Student: What are the two proteins, and how does the starting design sit?

The target, a NusG-like N-terminal domain-containing protein from Bacillaceae: MTEWSEDLKYKTGWFACKVTSGHEMKVANELKKLIQHPKWSQYIFDVFVPTEKTVDKKGKEKLKVLIKENIYIKMVLTQDVYSAIKIEGFRTPLPPKDPSPVPEEQMQGLFRFRND

The starting minibinder: MLEELKEAIKTSKDIEDLRKKFEKLREKYGVKASESTRRLFAATNFLAKKAEKSEKFKIKAEKALKIMKDFVEKGSTDVKALVEEVEAVIHSN

Folding the sequences together gives this model.
Amino acid sequence: MTEWSEDLKYKTGWFACKVTSGHEMKVANELKKLIQHPKWSQYIFDVFVPTEKTVDKKGKEKLKVLIKENIYIKMVLTQDVYSAIKIEGFRTPLPPKDPSPVPEEQMQGLFRFRND
Amino acid sequence: MLEELKEAIKTSKDIEDLRKKFEKLREKYGVKASESTRRLFAATNFLAKKAEKSEKFKIKAEKALKIMKDFVEKGSTDVKALVEEVEAVIHSN
Repeated sequence: MTEWSEDLKYKTGWFACKVTSGHEMKVANELKKLIQHPKWSQYIFDVFVPTEKTVDKKGKEKLKVLIKENIYIKMVLTQDVYSAIKIEGFRTPLPPKDPSPVPEEQMQGLFRFRND
Repeated sequence: MLEELKEAIKTSKDIEDLRKKFEKLREKYGVKASESTRRLFAATNFLAKKAEKSEKFKIKAEKALKIMKDFVEKGSTDVKALVEEVEAVIHSN
């Protein structure tokens, strides 16, 4: 696990984060617990997985993950926050060595696929 | 809660003093505090920690505290704008 320099990294925004394929919703659901955590809620505010509504054979709505291996987290990202995300399937904010917030214009396009 | 936030800012002598008072507010309110207020707590923790080891960040912490005191003096209620200003100080040269 890469350790970021200490004079670093205080970045606020939406971060694309790599996760294990197939674990996108599982990781997002576990992150919702951190959003409600007494300490970590000051750093982690929201989680988003772009999805598309589909209908199964029984006519029930299902959500299909559109960007595999990715989730988006709205947070204040520091080394301590990264270390606190101990969730099976969570890999790293992107880019791994120097994570950067996704530009706001790009996030607005992605929010069209917000179904949670 | 806004009044407690403002009282903590008003009475603090430096960024570490403010961090301690904000910690009590964070413990009291948790997720009932707005996102902007929670971001302000995070920014204050960061500045206090960095100011211990860096003259650059000691100057930034002093500037951020002044911004917060000005917010209280002018009677503002816009905590989102406040935290954005403080974050800009963190990122300034």

Tutor: The structures here are modeled, so every effect on binding is a prediction, not a measurement. The binder's third helix, from Glu35 to Lys49, lies across the target's Gln42, Tyr43, Phe45 and Tyr10, with salt bridges to target Lys74 and Asp80 at its ends. The binder's fifth helix also meets target Tyr10, while its second helix and the following loop reach target Gln36, Pro38 and Gln42. Each mutant is compared with the parent, the best design so far.

Student: What are Asn45 to Thr and Lys49 to Glu likely to do to binding?

Tutor: Likely enhance it, so this becomes the parent. The contacts don't explain why. Asn45 hydrogen-bonded to target Gln42, whereas Thr only grazes Gln42 and Tyr43. Lys49 formed a salt bridge with target Asp80, and Glu puts a like charge there.

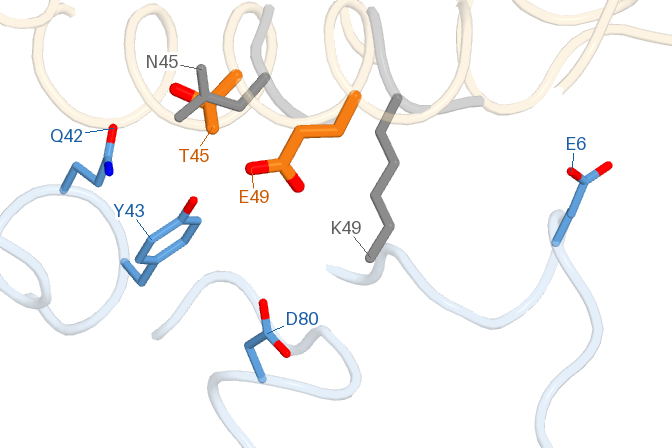
Asn45 to Thr and Lys49 to Glu near target Gln42, Tyr43 and Asp80, with old side chains gray, new ones orange and target residues blue. These views use one predicted model apiece and draw its polar contacts as dashes; the text goes by what most predictions agree on, which may be fewer bonds.

Student: So if I introduce Ala43 to Ser and Glu87 to Gly, does predicted binding go down?

Tutor: Yes, sharply, and no reliable pose remains. In the parent, Ala43's backbone hydrogen-bonds to target Tyr10, and Glu87 to target Thr12. Ser adds a hydroxyl at close quarters, while Gly removes a side chain and may loosen the fifth helix.

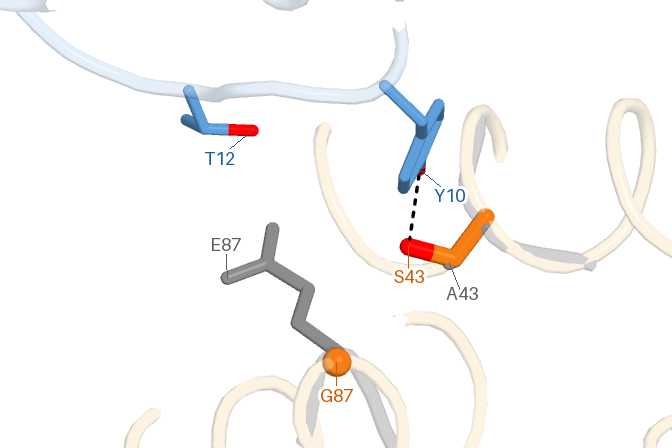
Ala43 to Ser and Glu87 to Gly, with target Tyr10 and Thr12.

Student: Is the mutant with Glu35 to Ala and Glu87 to Arg predicted to bind more strongly?

Tutor: No, it appears far weaker, and its placement is uncertain. Glu35 lay against target Phe45 and paired with Lys74, a salt bridge Ala cannot make. Arg also reverses the charge beside target Thr12, so either edit could be responsible.

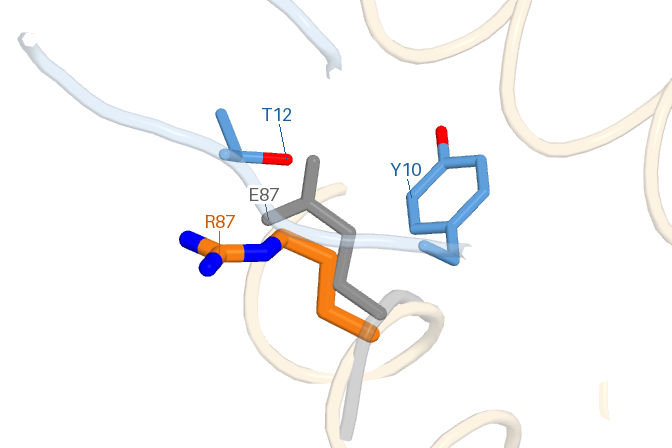
Glu87 to Arg, overlaid on the parent's pose, with target Tyr10 and Thr12.

Student: What should Lys60 to Arg and His91 to Trp do?

Tutor: Likely diminish binding. Position 60, in the fourth helix, makes no lasting contact either way. Trp keeps His91's packing and hydrogen bond with target Tyr10 and also reaches Asp7, so the contacts leave the loss unexplained.

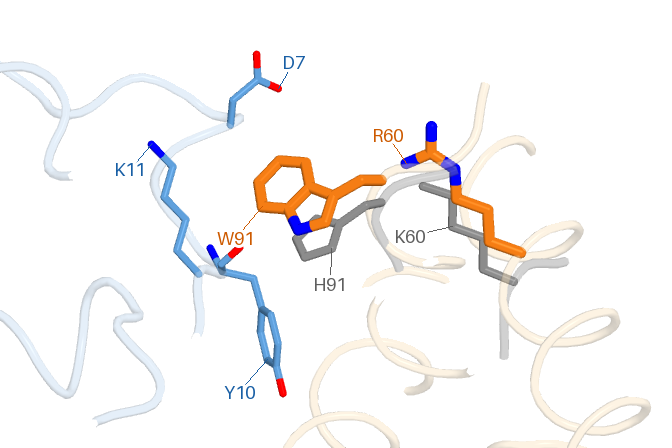
His91 to Trp and Lys60 to Arg, with target Asp7, Tyr10 and Lys11.

Student: If I introduce Ala42 to Thr and His91 to Phe, does predicted binding drop?

Tutor: Yes, steeply, with no dependable pose. Ala42 nestles against target Gln42 and Tyr43, where a branched side chain may be too bulky. Phe lacks the ring nitrogens that let His91 hydrogen-bond to target Tyr10's backbone.

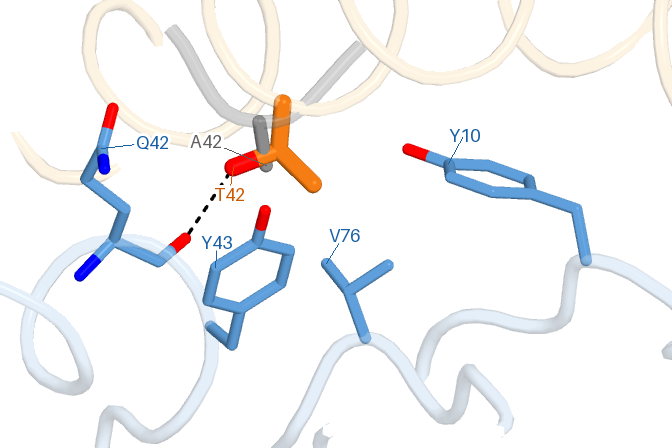
Ala42 to Thr among target Tyr10, Gln42, Tyr43 and Val76.

Student: Is stronger binding predicted with Glu35 to Ala, Ser54 to Gly and Ile90 to Asn?

Tutor: No, it looks much weaker, and the docking is doubtful. The acid facing target Lys74 is gone again, and polar Asn replaces the hydrophobic Ile on target Tyr10. Ser54, in a loop, had no steady contact.

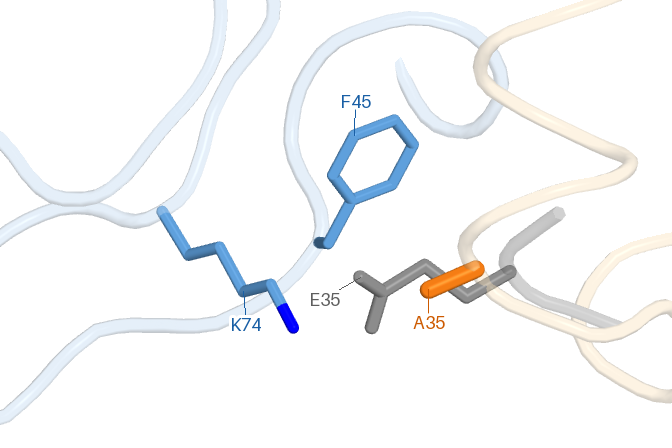
Glu35 to Ala beside target Phe45 and Lys74.

Student: What are Arg39 to Tyr, Ala42 to Thr and Phe46 to Leu likely to do?

Tutor: Likely diminish binding greatly. Tyr39 keeps Arg's contacts with target Thr12 and Phe45 and adds Val76. Thr42 also touches Val76, and Leu46 stays on target Tyr10 while reaching Leu8. Binder Phe57 gains target Asp7. But binder Arg38 loses its hydrogen bond to target Ser41, and binder Ala43 its bond to Tyr10. I infer that the helix sits differently, at a cost the new packing doesn't repay.

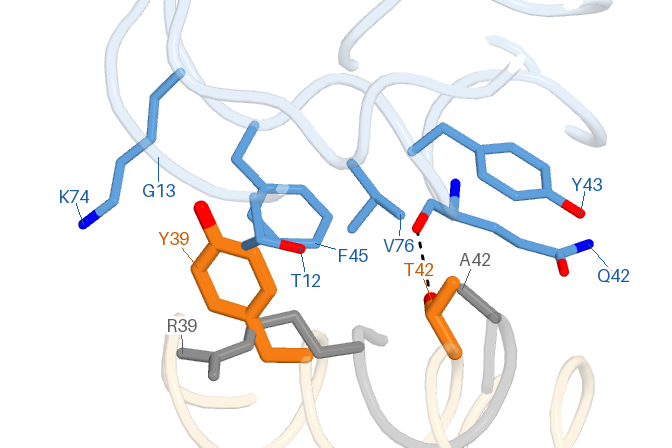
Arg39 to Tyr and Ala42 to Thr, with target Thr12, Gln42, Tyr43, Phe45 and Val76.

Student: With Arg26 to Glu, Arg38 to Phe and Ile90 to Val, does predicted binding go down?

Tutor: Yes, a long way, and no convincing pose emerges. Arg26 and Arg38 hydrogen-bonded to the target backbone at Pro38 and Ser41 respectively, and neither replacement side chain can donate such a bond. Val also offers target Tyr10 less surface.

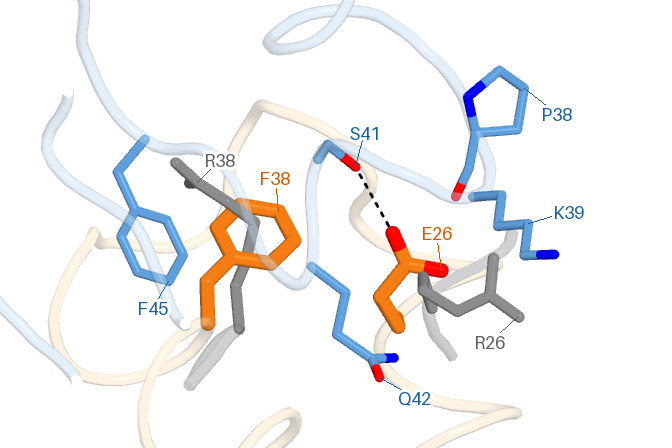
Arg38 to Phe and Arg26 to Glu, with target Pro38, Ser41, Gln42 and Phe45.

Student: Is the mutant with Phe41 to Tyr and Phe57 to Leu predicted to bind more strongly?

Tutor: No, it appears comparable, so the parent stays. Tyr rests against target Gln42, which Phe41 only brushed, and neither residue at 57 holds a contact.

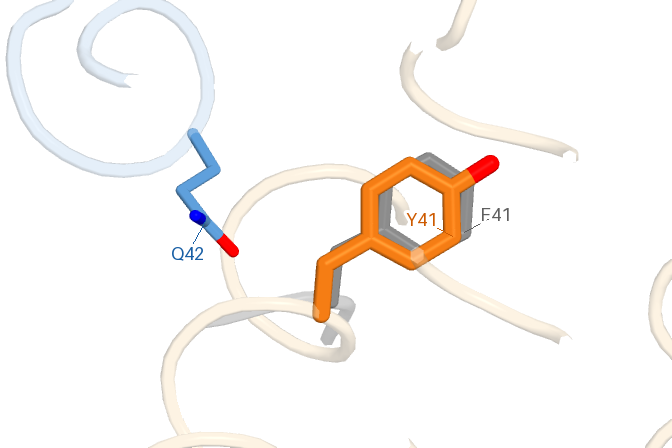
Phe41 to Tyr beside target Gln42.

Student: What would Ala43 to Ser and Glu87 to Lys do?

Tutor: Likely diminish binding severely, leaving the pose unresolved. Ser may crowd target Tyr10, and Lys cannot accept a hydrogen bond from target Thr12 as Glu can. Both Ser43 mutants also change Glu87, so the causes can't be separated.

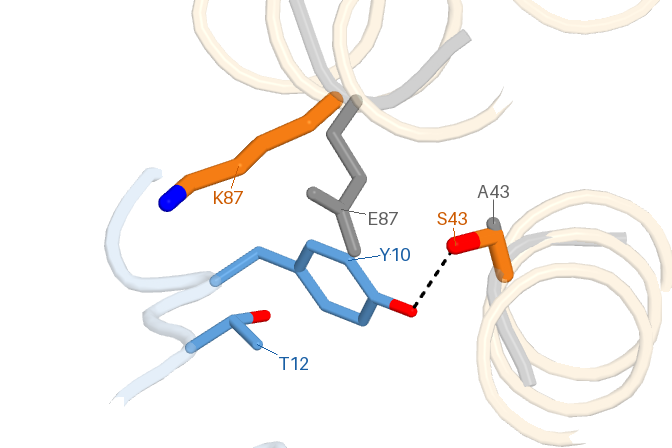
Glu87 to Lys and Ala43 to Ser, with target Tyr10 and Thr12.

Student: So with Glu35 to Leu and Arg38 to Thr, does predicted binding fall?

Tutor: Yes, heavily, with no trustworthy placement. Both original residues pack against target Phase45's ring. Leu is hydrophobic but cannot pair with target Lys74, and Thr is probably too short to reach target Ser41.

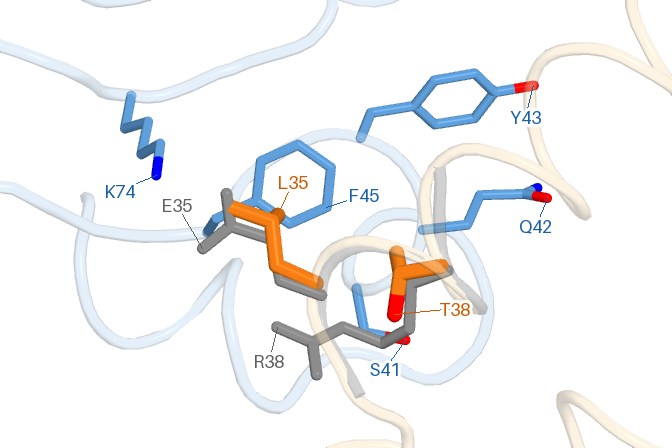
Arg38 to Thr and Glu35 to Leu, overlaid on the parent's pose, with target Ser41, Phe45 and Lys74.

Student: Are Arg39 to Val and Ala43 to Phe predicted to strengthen binding?

Tutor: No, it appears far weaker, and the model can't place the binder reliably. Val lacks the long chain that Arg39 lays over target Thr12 and Phe45, and Phe may not fit where the helix backbone meets target Tyr10.

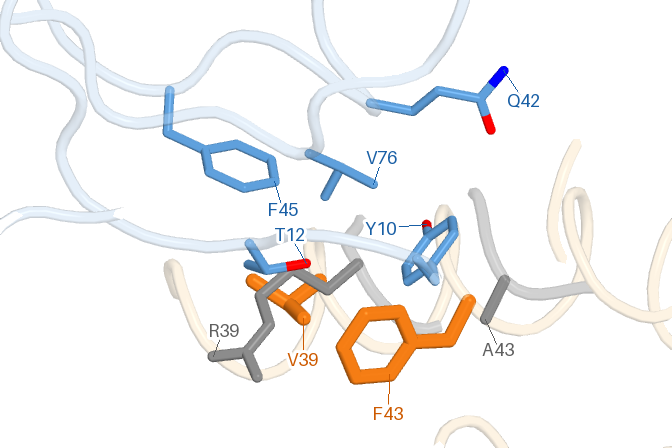
Arg39 to Val and Ala43 to Phe, with target Tyr10, Thr12 and Phe45.

Student: What's the likely effect of Phe41 to Trp and Ala43 to Leu?

Tutor: A large loss of binding, without a clear pose. Trp enlarges a ring that hardly touched target Gln42. Ser, Phe and Leu at 43 all appear in poor mutants, suggesting little room beside target Tyr10, though none comes alone.

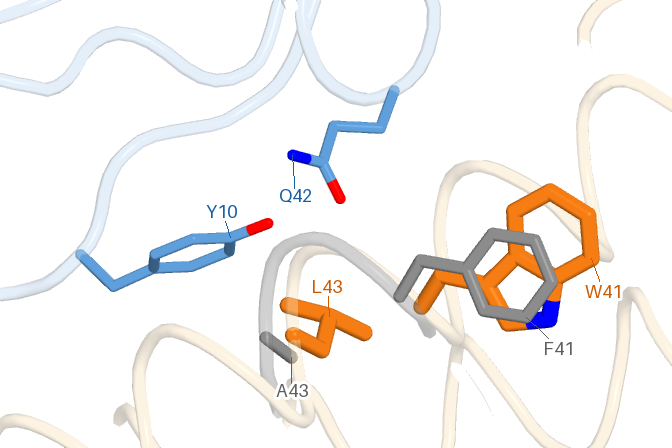
Ala43 to Leu and Phe41 to Trp, with target Tyr10 and Gln42.

Student: If I introduce Ala42 to Ser and Ile90 to Phe, does predicted binding go down?

Tutor: Yes, drastically, and the pose is in doubt. Ser brings a polar group into the snug spot against target Gln42 and Tyr43. Phe stays hydrophobic, but its ring may fit target Tyr10 less well than Ile.

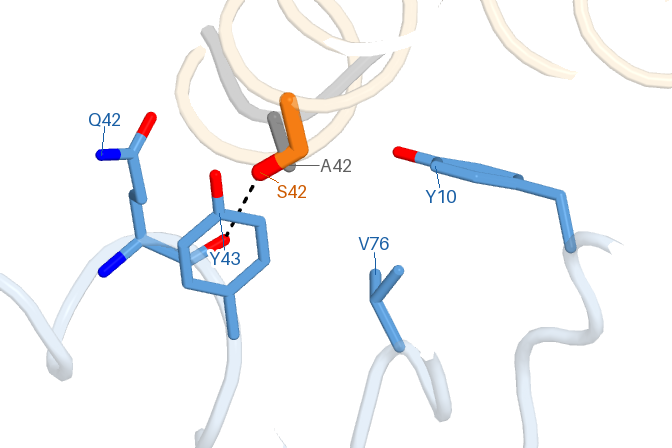
Ala42 to Ser among target Tyr10, Gln42, Tyr43 and Val76.

Student: Is the mutant with Arg26 to Leu, Phe41 to Tyr and Phe57 to Arg predicted to bind more strongly?

Tutor: Yes, it appears stronger and becomes the parent. Leu26 gives up the hydrogen bond to target Pro38 but still packs on Gln42, as does Tyr41. Arg57 forms a salt bridge with target Asp7, where Phe had no steady contact. Tyr41 brought no clear gain alongside Leu57, so the new charge pair is a plausible contributor, though it isn't isolated.

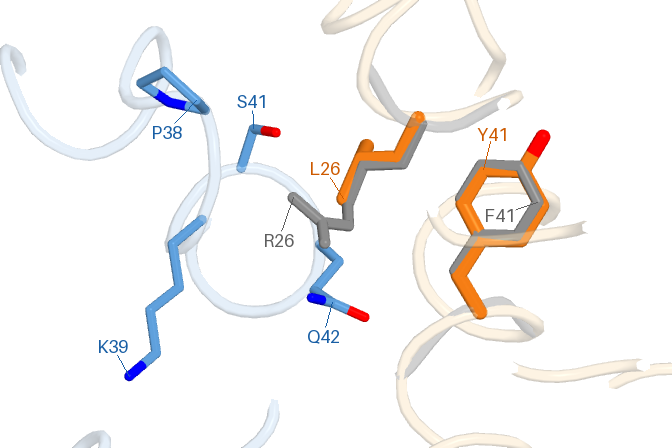
Arg26 to Leu and Phe41 to Tyr, with target Pro38 and Gln42.

Student: What are Val31 to Leu, Glu87 to Val and Ile90 to Asn likely to do?

Tutor: Likely diminish binding greatly, with no settled pose. Val31, in a loop, fits against target Ile35 and Gln36, where Leu may be too long. Val87 cannot hydrogen-bond to target Thr12, and Asn90 removes hydrophobic cover from target Tyr10.

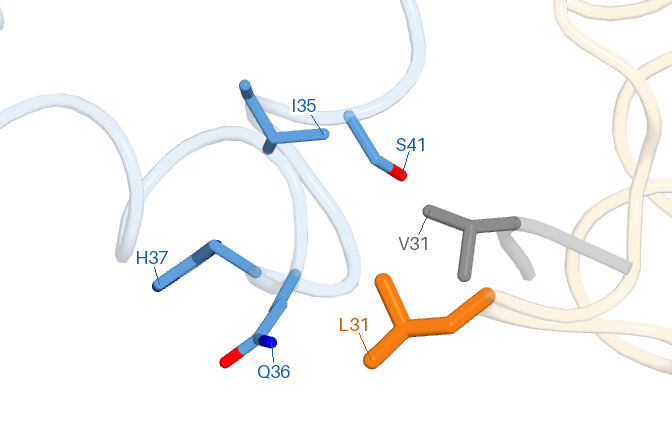
Val31 to Leu beside target Ile35 and Gln36.

Student: So if I introduce Lys50 to Arg and His91 to Asn, does predicted binding drop?

Tutor: Yes, it drops. Lys50, on the third helix, pairs with target Glu6, and Arg doesn't maintain that contact despite its charge. Asn91 keeps the hydrogen bond to target Tyr10's backbone and packs against that residue, so the lost salt bridge may be the cost.

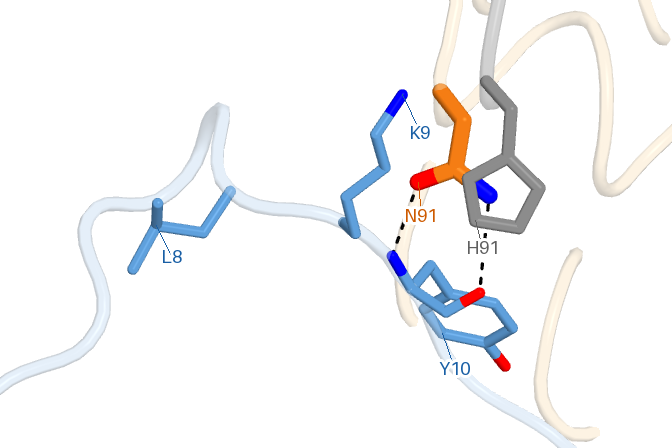
His91 to Asn near target Leu8, Lys9 and Tyr10.

Student: Is tighter binding predicted with Leu26 to Phe, Arg38 to Leu and Ala42 to Ser?

Tutor: No, it appears much weaker, with an unreliable pose. All three positions touch target Gln42. Phe adds bulk, Leu cannot supply Arg38's hydrogen bond to target Ser41, and Ser adds polarity against target Tyr43 and Val76.

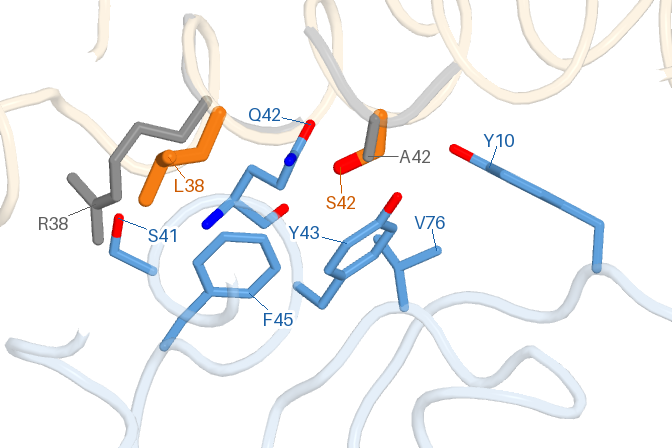
Ala42 to Ser and Arg38 to Leu, overlaid on the parent's pose, with target Ser41, Gln42, Tyr43 and Val76.

Student: What are Glu23 to Met and Ser36 to Ala likely to do?

Tutor: Likely enhance binding, and both are carried forward. Glu23, on the second helix, had no steady contact, whereas Met packs on target Gln42. Position 36 stays off the interface, though Ala may steady the third helix. Binder Arg38 stops packing on target Ser41 and Gln42 but keeps its hydrogen bond. Either edit could be helping.

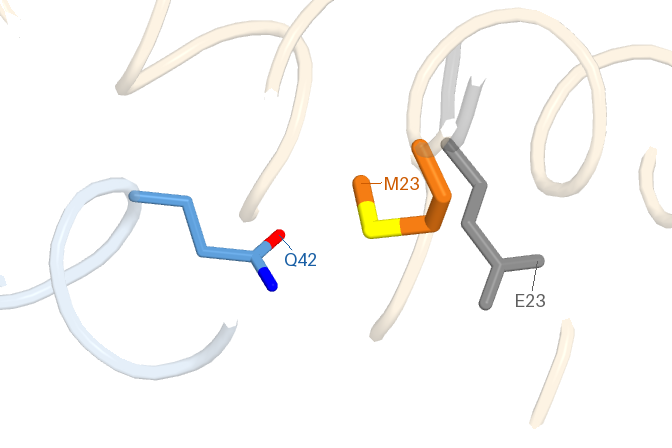
Glu23 to Met beside target Gln42.

Student: Which design is best overall?

Tutor: That last one, predicted to bind far better than the start, with a confidently modeled interface. It carries Met23, Leu26, Ala36, Tyr41, Thr45, Glu49 and Arg57. Here Thr45 hydrogen-bonds to target Gln42, and Arg57 pairs with both target Glu6 and Asp7.

Its sequence: MLEELKEAIKTSKDIEDLRKKFMKLLEKYGVKASEATRRLYAATTFLAEKAEKSEKRKIKAEKALKIMKDFVEKGSTDVKALVEEVEAVIHSN

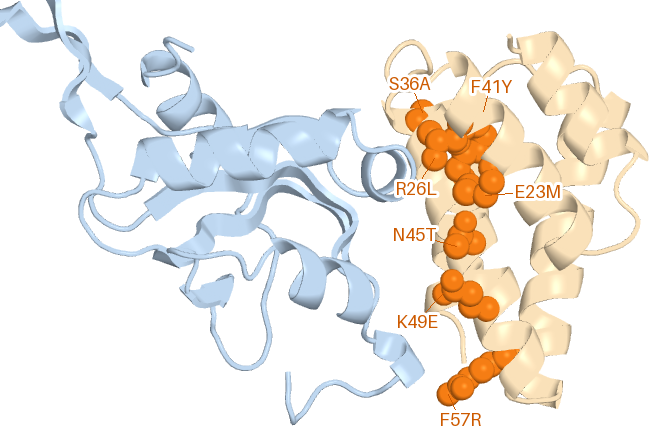
The final complex, with the target pale blue, the binder pale orange and side chains that differ from the start as orange spheres.

Student: So what does this target want from a binder?

Tutor: With the caution that edits always come in groups, the predictions favor a closely seated helix with alanines at binder positions 42 and 43, whose backbone bonds to target Gln42 and Tyr10. They favor Glu35 opposite target Lys74, Arg38 reaching the backbone of target Ser41, and Arg39 lying across target Phe45. Around target Tyr10, they favor keeping Phe46, Glu87, Ile90 and His91.

The gains come with changes around that core, including hydrophobic Met23 and Leu26 against target Gln42 and a positive charge at 57 facing target Glu6 and Asp7. The predictions argue against larger or polar residues at binder positions 42 and 43, removing the acids at 35 and 87, or replacing Arg38, even when a substitution promises more packing.